Scientist: The target is a 2Fe-2S iron-sulfur cluster-binding protein from Novosphingobium sp.

Target sequence: MVRIVFRDEACRMHEIDAEPDVSLMENAKARGMDGIEAECGGSMNCGTCQVYIAEPWFSTIAPASAMDAEMVEYTRYPRPTSRLSCQIVVTEAMDGLEVGIPKAQR

Starting nanobody, numbered sequentially like the target: EVQLQASGGGLVQAGGSLRLSCAASRSIASDATLGWYRQAPGKQRELVASIVTIGRTIYPDSVKGRFAISRDNAENTVYLQMNSLKPEDTAVYYCNTSHVFDPDFWGQGTQVTVSS

A model of the two together, with the target as the first chain:
């Protein structure tokens, strides 16, 4: 069981029990987290799956590929801690992971 | 702005103990993660202890059972108790706070040297 905490800028908190080996985006969608669902309806706009990752996980999870890091630069509210949630595969080490949801995806 | 200062390092013989302190310039938010990291010369900075927002403590295997992180919110201070020290624990130790919507804050480090 991997507990993941999502927060938005309005201080709302939502905790999910994530399945390891499944992407963060897929886990969030399966549990009804509407704040990071990609509104592109497919693959048209990966920037709608942006999240912010807190330490210690930002420094310890697999780094973004060069292409993924470039895609983040085209999101609406990029931060140095930005990642694309579809590119993060949940692991057991992520129990307690803190994820920030941008105030707007586009 | 939060300024963080790590202190309490020094020279200690293998098997010894040290307690590091990290003082913050103002209150640390209760929903921020706290961590201690170390960097030996020529190596990447690595996590040695963290308290995450759900209250879980995280330690890598290299220090698990030997190091303990704690916090004192009244004193705005984070501690790292290091027991059974080994020469490979020699490094500069840093503390930080992290919050998903705020910039990370890193303190100046404190040197820990463990002699054999």
């Amino acid at each position: 069981m991997v507990r993941i905490v999502f927060r938005d800028e309005a201080c709302r908190m939502h905790e999910i029990d994530a399945e390891p080996d499944v992407s963060l985006m897929e886990n969030a969608k399966a549990r009804g987290m509407d704040g990071i669902e990609a509104e592109c309806g497919g693959s048209m706009n990966c920037g709608t799956c942006q999240v912010y990752i807190a330490e210690p996980w930002f420094s310890t999870i697999a780094p973004a590929s060069a292409m993924d890091a470039e895609m983040v630069e085209y999101t609406r509210y990029p931060r140095p801690t930005s990642r694309l949630s579809c590119q993060i595969v949940v692991t057991e080490a992520m129990d307690g992971l803190e994820v920030g949801i941008p105030k707007a995806q586009r | 702005e939060v300024q963080l200062q790590a202190s309490g390092g020094g020279l200690v013989q293998a098997g010894g103990s040290l307690r590091l302190s990290c003082a913050a310039s103002r209150s640390i938010a209760s929903d921020a993660t706290l961590g201690w990291y170390r960097q030996a010369p020529g190596k990447q900075r690595e996590l040695v202890a963290s308290i995450v927002t759900i209250g879980r403590t995280i330690y890598p295997d290299s220090v698990k059972g030997r190091f303990a992180i704690s916090r004192d919110n009244a004193e705005n201070t984070v501690y790292l108790q290091m027991n059974s020290l080994k020469p490979e624990d020699t490094a500069v130790y840093y503390c930080n706070t992290s919050h998903v919507f705020d910039p990370d804050f890193w303190g100046q480090g404190t040197q820990v040297t463990v002699s054999s």

All structures and outcomes here are computed, and none is confirmed by experiment.

What happens in the first trial, Val100His/Phe101Asp in the nanobody's CDR3?

Colleague: Computed binding goes down. Originally, Val100 lies against the target's Arg7, Ala54 and Glu98 to Gly100, while Phe101 covers the target's Arg7 to Glu9, Tyr52, Gly100 and Ile101. The variant cannot be placed reliably, so its contacts are unknown. Two hydrophobic side chains become polar, and aspartate may be repelled by the target's Asp8 and Glu9, but neither substitution can be blamed separately.

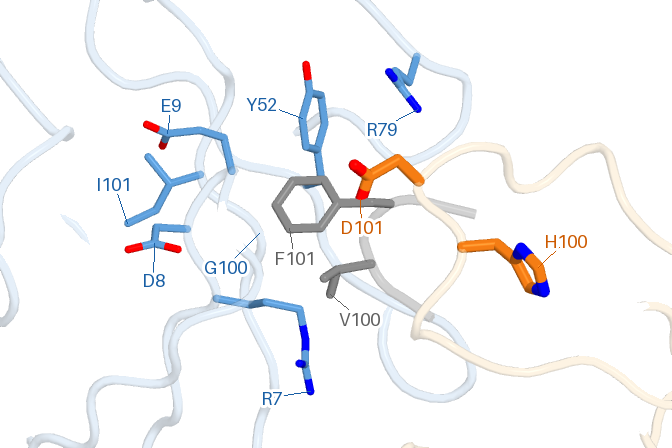
Val100His/Phe101Asp near the target's Arg7, Glu9 and Tyr52, with old side chains gray, new ones orange and target residues blue. Each close-up shows one of several predicted models, with close polar atoms joined by dashes; the text counts only contacts that most of the models share.

Scientist: What about Asp102Tyr, just along the loop?

Colleague: Predicted binding is improved, and this becomes the current lead. Neither side chain touches the target consistently, so contacts don't explain it. Removing a negative charge near an acidic surface might help.

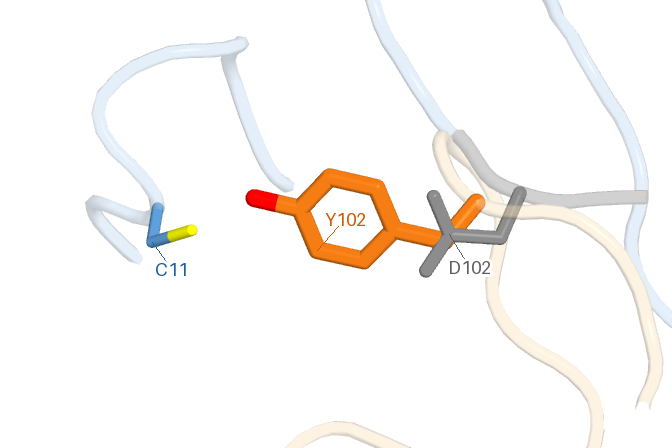
Asp102Tyr, shown with the target's Cys11.

Scientist: With Tyr102 in place, how does Phe101Leu fare?

Colleague: Predicted binding is essentially unchanged, so Phe101 stays. Leucine loses the target's Glu9 and Ile101 but keeps Arg7, Asp8, Tyr52, Gly100 and the backbone hydrogen bond to Arg79. The binder's Arg56 also gains a hydrogen bond to the backbone of target Ala93. An aromatic ring seems dispensable here.

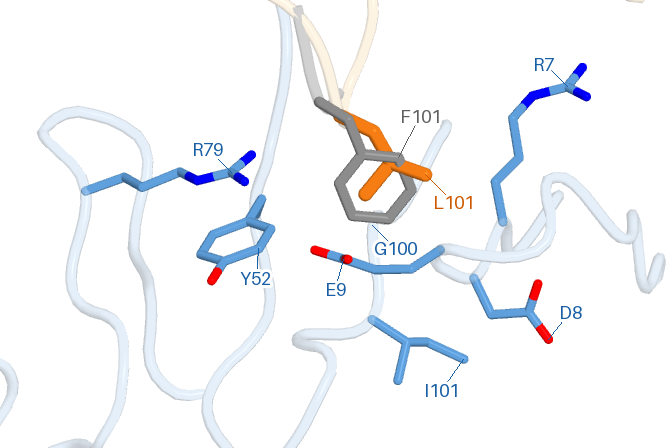
Phe101Leu among the target's Arg7, Asp8, Tyr52 and Arg79.

Scientist: And Ser50Asn, in CDR2?

Colleague: It comes out about level and is not kept. Both small polar side chains rest against the target's Pro56. Elsewhere, the binder's Leu47 leaves that proline, Thr33 loses its hydrogen bond to the backbone of target Glu55, and Ser98 no longer lies against Glu55, all at little apparent cost.

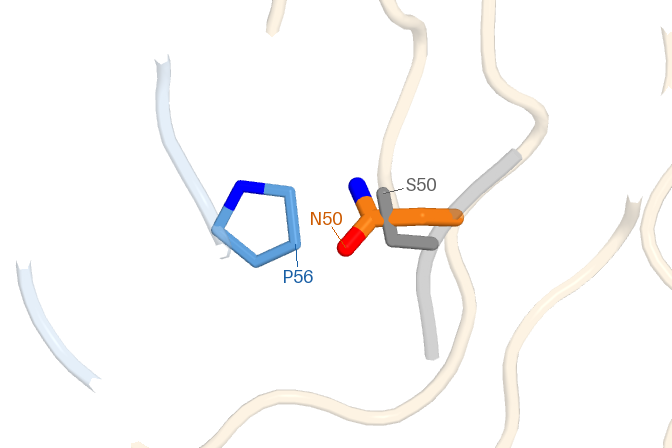
Ser50Asn beside the target's Pro56.

Scientist: What does Val52Ile do in the same loop?

Colleague: Computed binding hardly moves, and valine stays. Both residues touch the target's Trp57 and Gly96, so the extra carbon finds no new partner. The binder's Arg56 gains a salt bridge to target Asp95, while its Ile54 loses contact with Gly96.

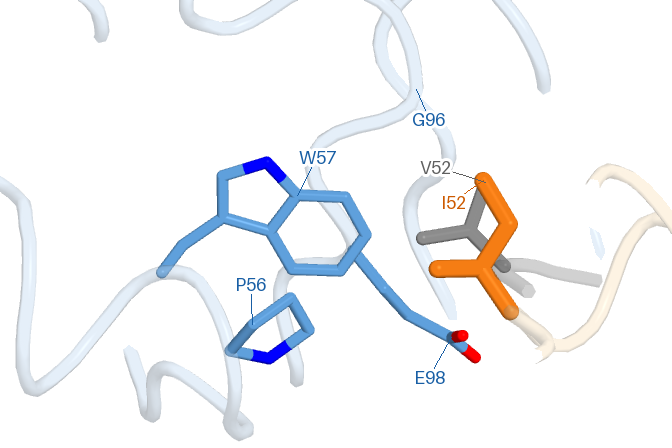
Val52Ile near the target's Trp57 and Gly96.

Scientist: How about its neighbour, with Thr53Asn?

Colleague: That comes out behind in the prediction. The binder's Thr53 hydrogen-bonds to the target's Arg7 and Glu98, and also meets Glu98 through a backbone hydrogen bond and close packing. A hydroxyl can both donate and accept, which suits these oppositely charged partners. Asparagine's longer amide may fit less well, though the variant's placement is too uncertain to tell.

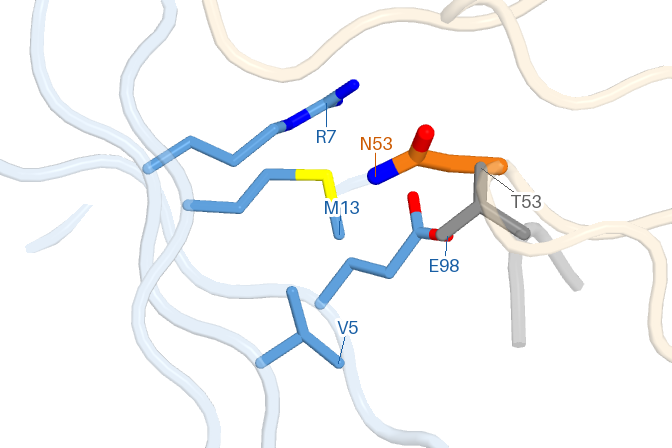
Thr53Asn with the target's Arg7 and Glu98.

Scientist: What comes of Ile58Leu/Ser98Met, in CDR2 and CDR3?

Colleague: Computed binding goes up, and both substitutions join the current lead. Leu58 touches the target's Trp57, as isoleucine did. Met98 gives up serine's hydrogen bond to the backbone of target Glu55, but still lies along that residue and reaches Pro56. The binder's Arg56 gains the bond to Ala93's backbone, while Thr33 loses its bond to Glu55, and Leu47 and Ser50 leave Pro56. Methionine's flexible, nonpolar chain plausibly suits the proline ring, but the credit belongs to the pair.

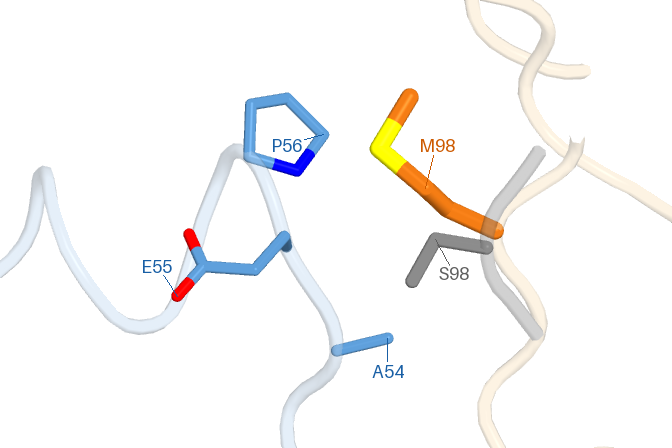
Ser98Met beside the target's Glu55 and Pro56.

Scientist: On that design, what does Ile54Leu do in CDR2?

Colleague: Predicted binding is reduced. Isoleucine sits against the target's Arg3 and Gly96. Leucine keeps Arg3 but trades Gly96 for Val5 and Glu15. The two are equal in size, so branching probably matters, with leucine shifted toward a charged residue.

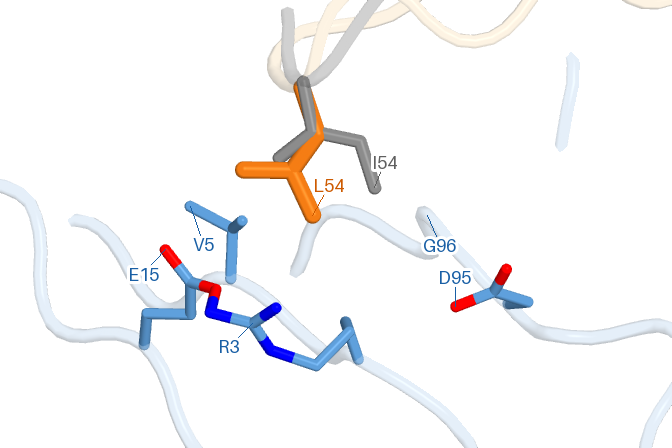
Ile54Leu among the target's Arg3, Val5, Glu15 and Gly96.

Scientist: And Phe101Leu, now that Leu58 and Met98 are present?

Colleague: The prediction is again about even, and phenylalanine stays. Leucine gives up the target's Glu9 and Ile101 as before. The binder's Leu47 regains Pro56 as Met98 loses it, and Thr53 gains a backbone hydrogen bond to target Glu98. The smaller hydrophobic residue appears adequate in both settings.

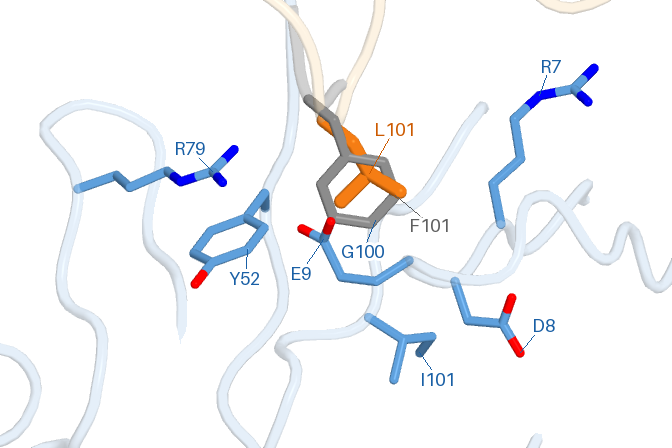
Phe101Leu with the target's Glu9, Tyr52 and Ile101.

Scientist: What about Thr33Arg/Arg56Gln, in CDR1 and CDR2?

Colleague: Computed binding goes down sharply. In the current lead, Thr33 only grazes the target's Pro56 and Glu98, while Arg56 lies against Asp95 and hydrogen-bonds to the backbones of Ala93 and Asp95. No dependable arrangement emerges for the variant. Arginine may be too bulky at 33, or glutamine may lack the reach and charge for that target loop, or both.

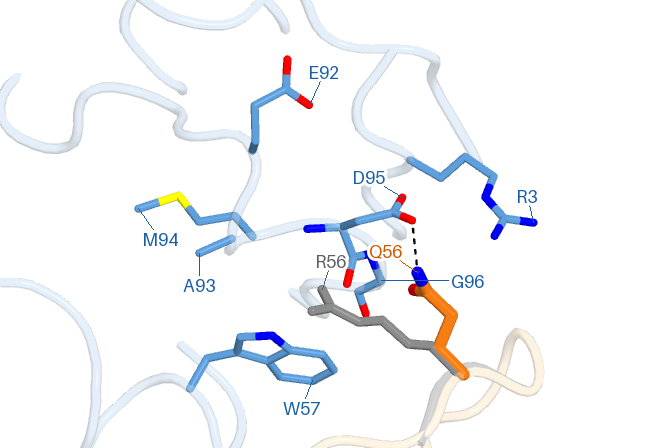
Arg56Gln near the target's Trp57, Ala93 and Asp95.

Scientist: How does Val52Gly turn out?

Colleague: It comes out ahead in the prediction and becomes the current lead. Valine's contact with the target's Trp57 goes, and glycine merely brushes Glu98. However, the binder's Thr33 gains a hydrogen bond to Glu98, Thr53 gains its backbone bond to the same residue, and Ser50 returns to Pro56. Removing the side chain may let the loop settle closer, which isoleucine would not have allowed.

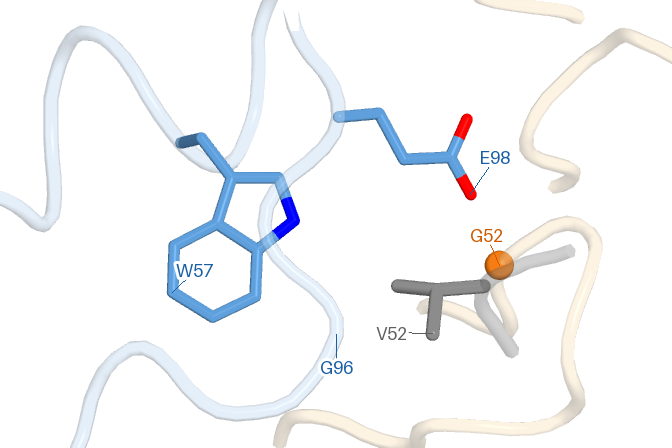
Val52Gly near the target's Trp57 and Glu98.

Scientist: With Gly52 carried forward, what does Thr53Ser/Met98Ser do?

Colleague: Predicted binding is greatly reduced. Ser53 keeps threonine's hydrogen bonds but loses its packing against target Glu98. The binder's Ser98 bonds to Glu55's backbone again but no longer reaches Pro56. Its Thr33 loses Glu98, Ile54 loses Gly96, and Arg56 leaves Trp57, forming a salt bridge with Asp95 but nearing the target's positive Arg3. Lost nonpolar contact is a plausible cause, though the two substitutions can't be separated.

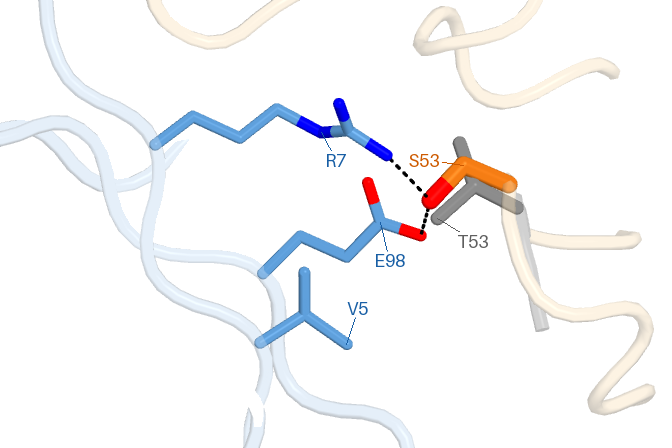
Thr53Ser with the target's Val5, Arg7 and Glu98.

Scientist: And Thr53Asp alone?

Colleague: That falls far behind in the prediction. Aspartate makes a salt bridge with the target's Arg7 and keeps the backbone bond to Glu98, but now sets a negative charge beside that glutamate. The binder's Arg56 also loses its bond to Ala93. Satisfying one charged partner apparently cannot make up for repelling the other.

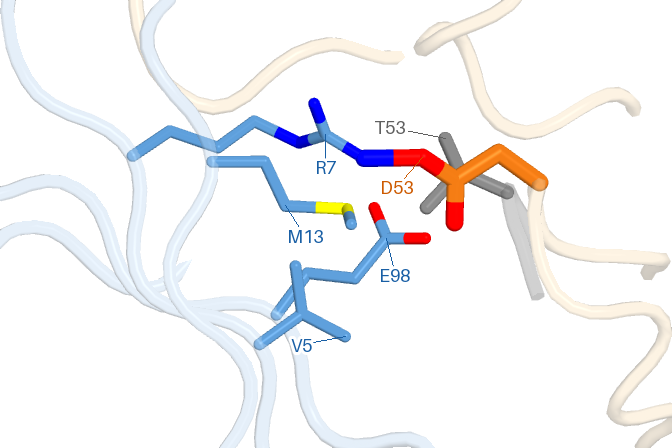
Thr53Asp near the target's Arg7 and Glu98.

Scientist: What happens with Ile54Phe/Tyr102Arg?

Colleague: Computed binding goes down a long way. Ile54 touches the target's Arg3, Val5 and Gly96, whereas phenylalanine keeps only Val5 and adds Met13. Tyrosine and arginine at 102 both just skim target Cys11. The binder's Val100 gains Ala54, but Thr33's bond and Thr53's packing with Glu98 disappear, as does Arg56's contact with Trp57. The ring may displace CDR2, though Arg102 could contribute too.

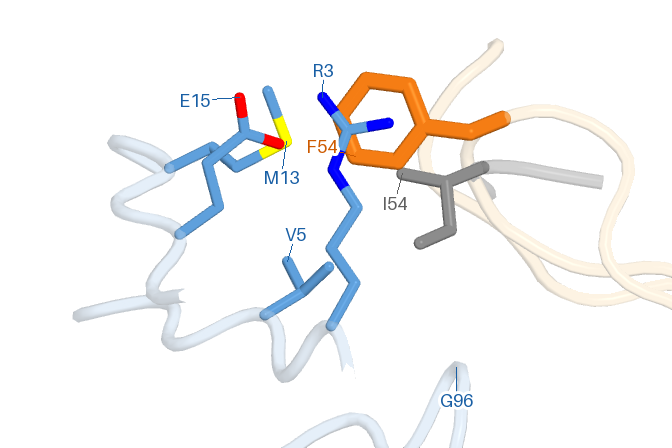
Ile54Phe among the target's Arg3, Val5, Met13 and Gly96.

Scientist: How does Thr53Asn fare with Gly52 next door?

Colleague: Predicted binding is reduced, this time heavily. Asparagine keeps the hydrogen bond to the target's Arg7 and the backbone bond to Glu98, but loses the side-chain bond and packing with Glu98. The binder's Arg56 also leaves Trp57. Every replacement at 53 seems to fall short of threonine's combination of hydroxyl and methyl.

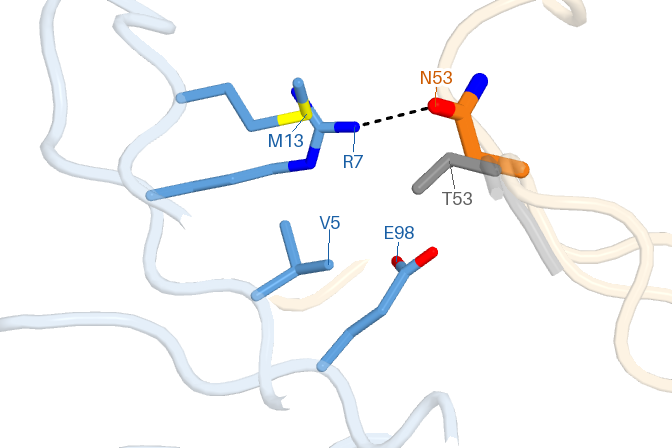
Thr53Asn beside the target's Val5, Arg7 and Glu98.

Scientist: What about Ser50Val?

Colleague: It comes out well behind in the prediction. Valine keeps the target's Pro56 and adds Trp57, while the binder's Thr33 also gains Trp57 and Asp31 makes a backbone hydrogen bond to Arg7. But the binder's Leu58 loses Trp57, Met98 loses Glu55, and Arg56 stops lying against Asp95. Since asparagine was tolerated earlier, valine's branched, nonpolar shape may matter more than its size, disturbing the neighbours.

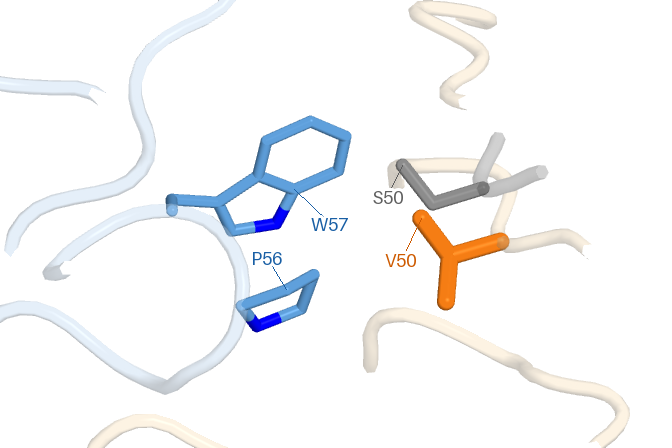
Ser50Val beside the target's Pro56 and Trp57.

Scientist: And Gly52Thr/Met98Ser?

Colleague: Computed binding goes down steeply. Thr52 touches the target's Trp57 and Gly96, as valine once did, and Ser98 swaps the Pro56 contact for the bond to Glu55's backbone. The binder's Val100 gains Ala54, but Thr33 loses Glu98, Ile54 loses Gly96, and Arg56 moves from Trp57 toward Asp95 and Arg3. Much the same shifts accompanied the other pair containing Met98Ser, which suggests that methionine matters without isolating it.

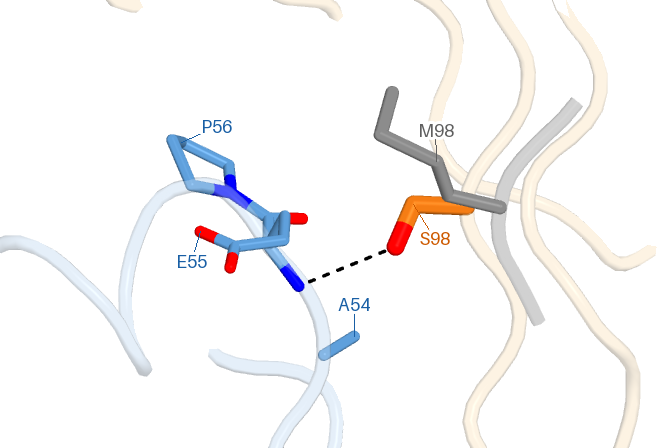
Met98Ser with the target's Glu55 and Pro56.

Scientist: What does Leu58Lys/Phe101Met do?

Colleague: Predicted binding is reduced. Lys58 keeps the target's Trp57 but loses Pro56, and Met101 keeps phenylalanine's partners except Arg7. The binder's Asp31 gains a backbone bond to Arg7 and Arg56 a salt bridge to Asp95, but Ser50 leaves Pro56, Ile54 leaves Gly96 and Arg56 leaves Trp57. A charge may suit the proline and tryptophan patch poorly, although either substitution could be responsible.

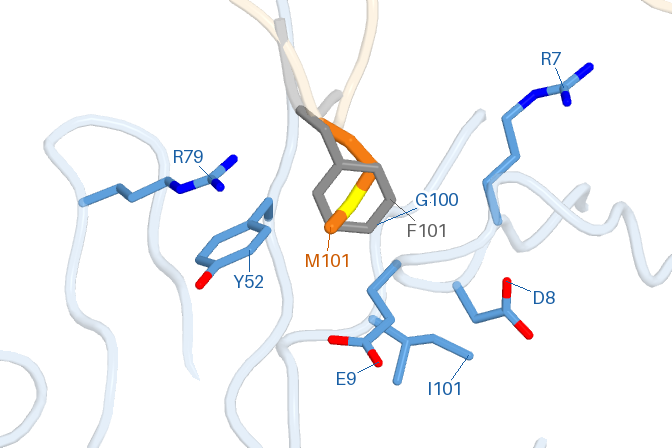
Phe101Met among the target's Arg7, Glu9, Tyr52 and Ile101.

Scientist: Which design is best overall?

Colleague: The one carrying Val52Gly/Ile58Leu/Ser98Met/Asp102Tyr. Its predicted binding is far better than the starting nanobody's, with moderate confidence in the modelled interface.

Its sequence is: EVQLQASGGGLVQAGGSLRLSCAASRSIASDATLGWYRQAPGKQRELVASIGTIGRTLYPDSVKGRFAISRDNAENTVYLQMNSLKPEDTAVYYCNTMHVFYPDFWGQGTQVTVSS

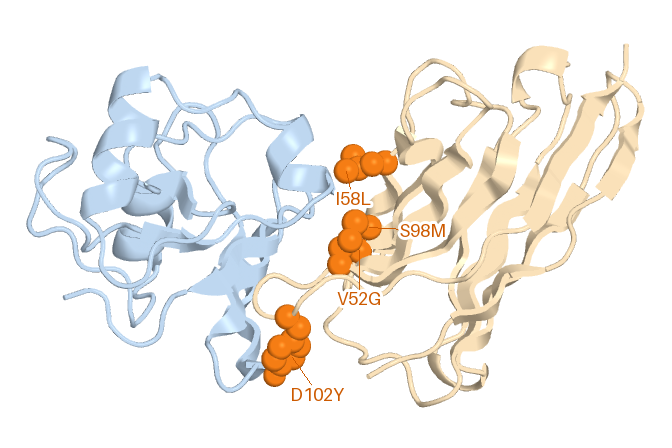
The whole final complex, with the target pale blue, the binder pale orange and side chains that differ from the start as orange spheres.

Scientist: So what does this target want from a binder?

Colleague: The predictions favor a close-fitting CDR2. That means threonine at binder position 53 to serve both the target's Arg7 and Glu98, and glycine at 52, with Thr33 also bonding to Glu98. Isoleucine at 54 suits the target's Arg3, Val5 and Gly96, and arginine at 56 reaches the backbones of Ala93 and Asp95.

Around the target's Pro56 and Trp57, they favor nonpolar Leu58 and Met98, supported as a pair, with a small polar residue at 50. In CDR3, they favor hydrophobic Val100 and phenylalanine or leucine at 101 against the target's Arg7 and Gly100, and tyrosine over aspartate at 102.

The clearest things to avoid are aspartate or asparagine at 53, leucine at 54 and valine at 50. Charged residues at 33, 58 or 101, a ring at 54 and a return to serine at 98 are also suspect, but those fell behind only alongside other substitutions.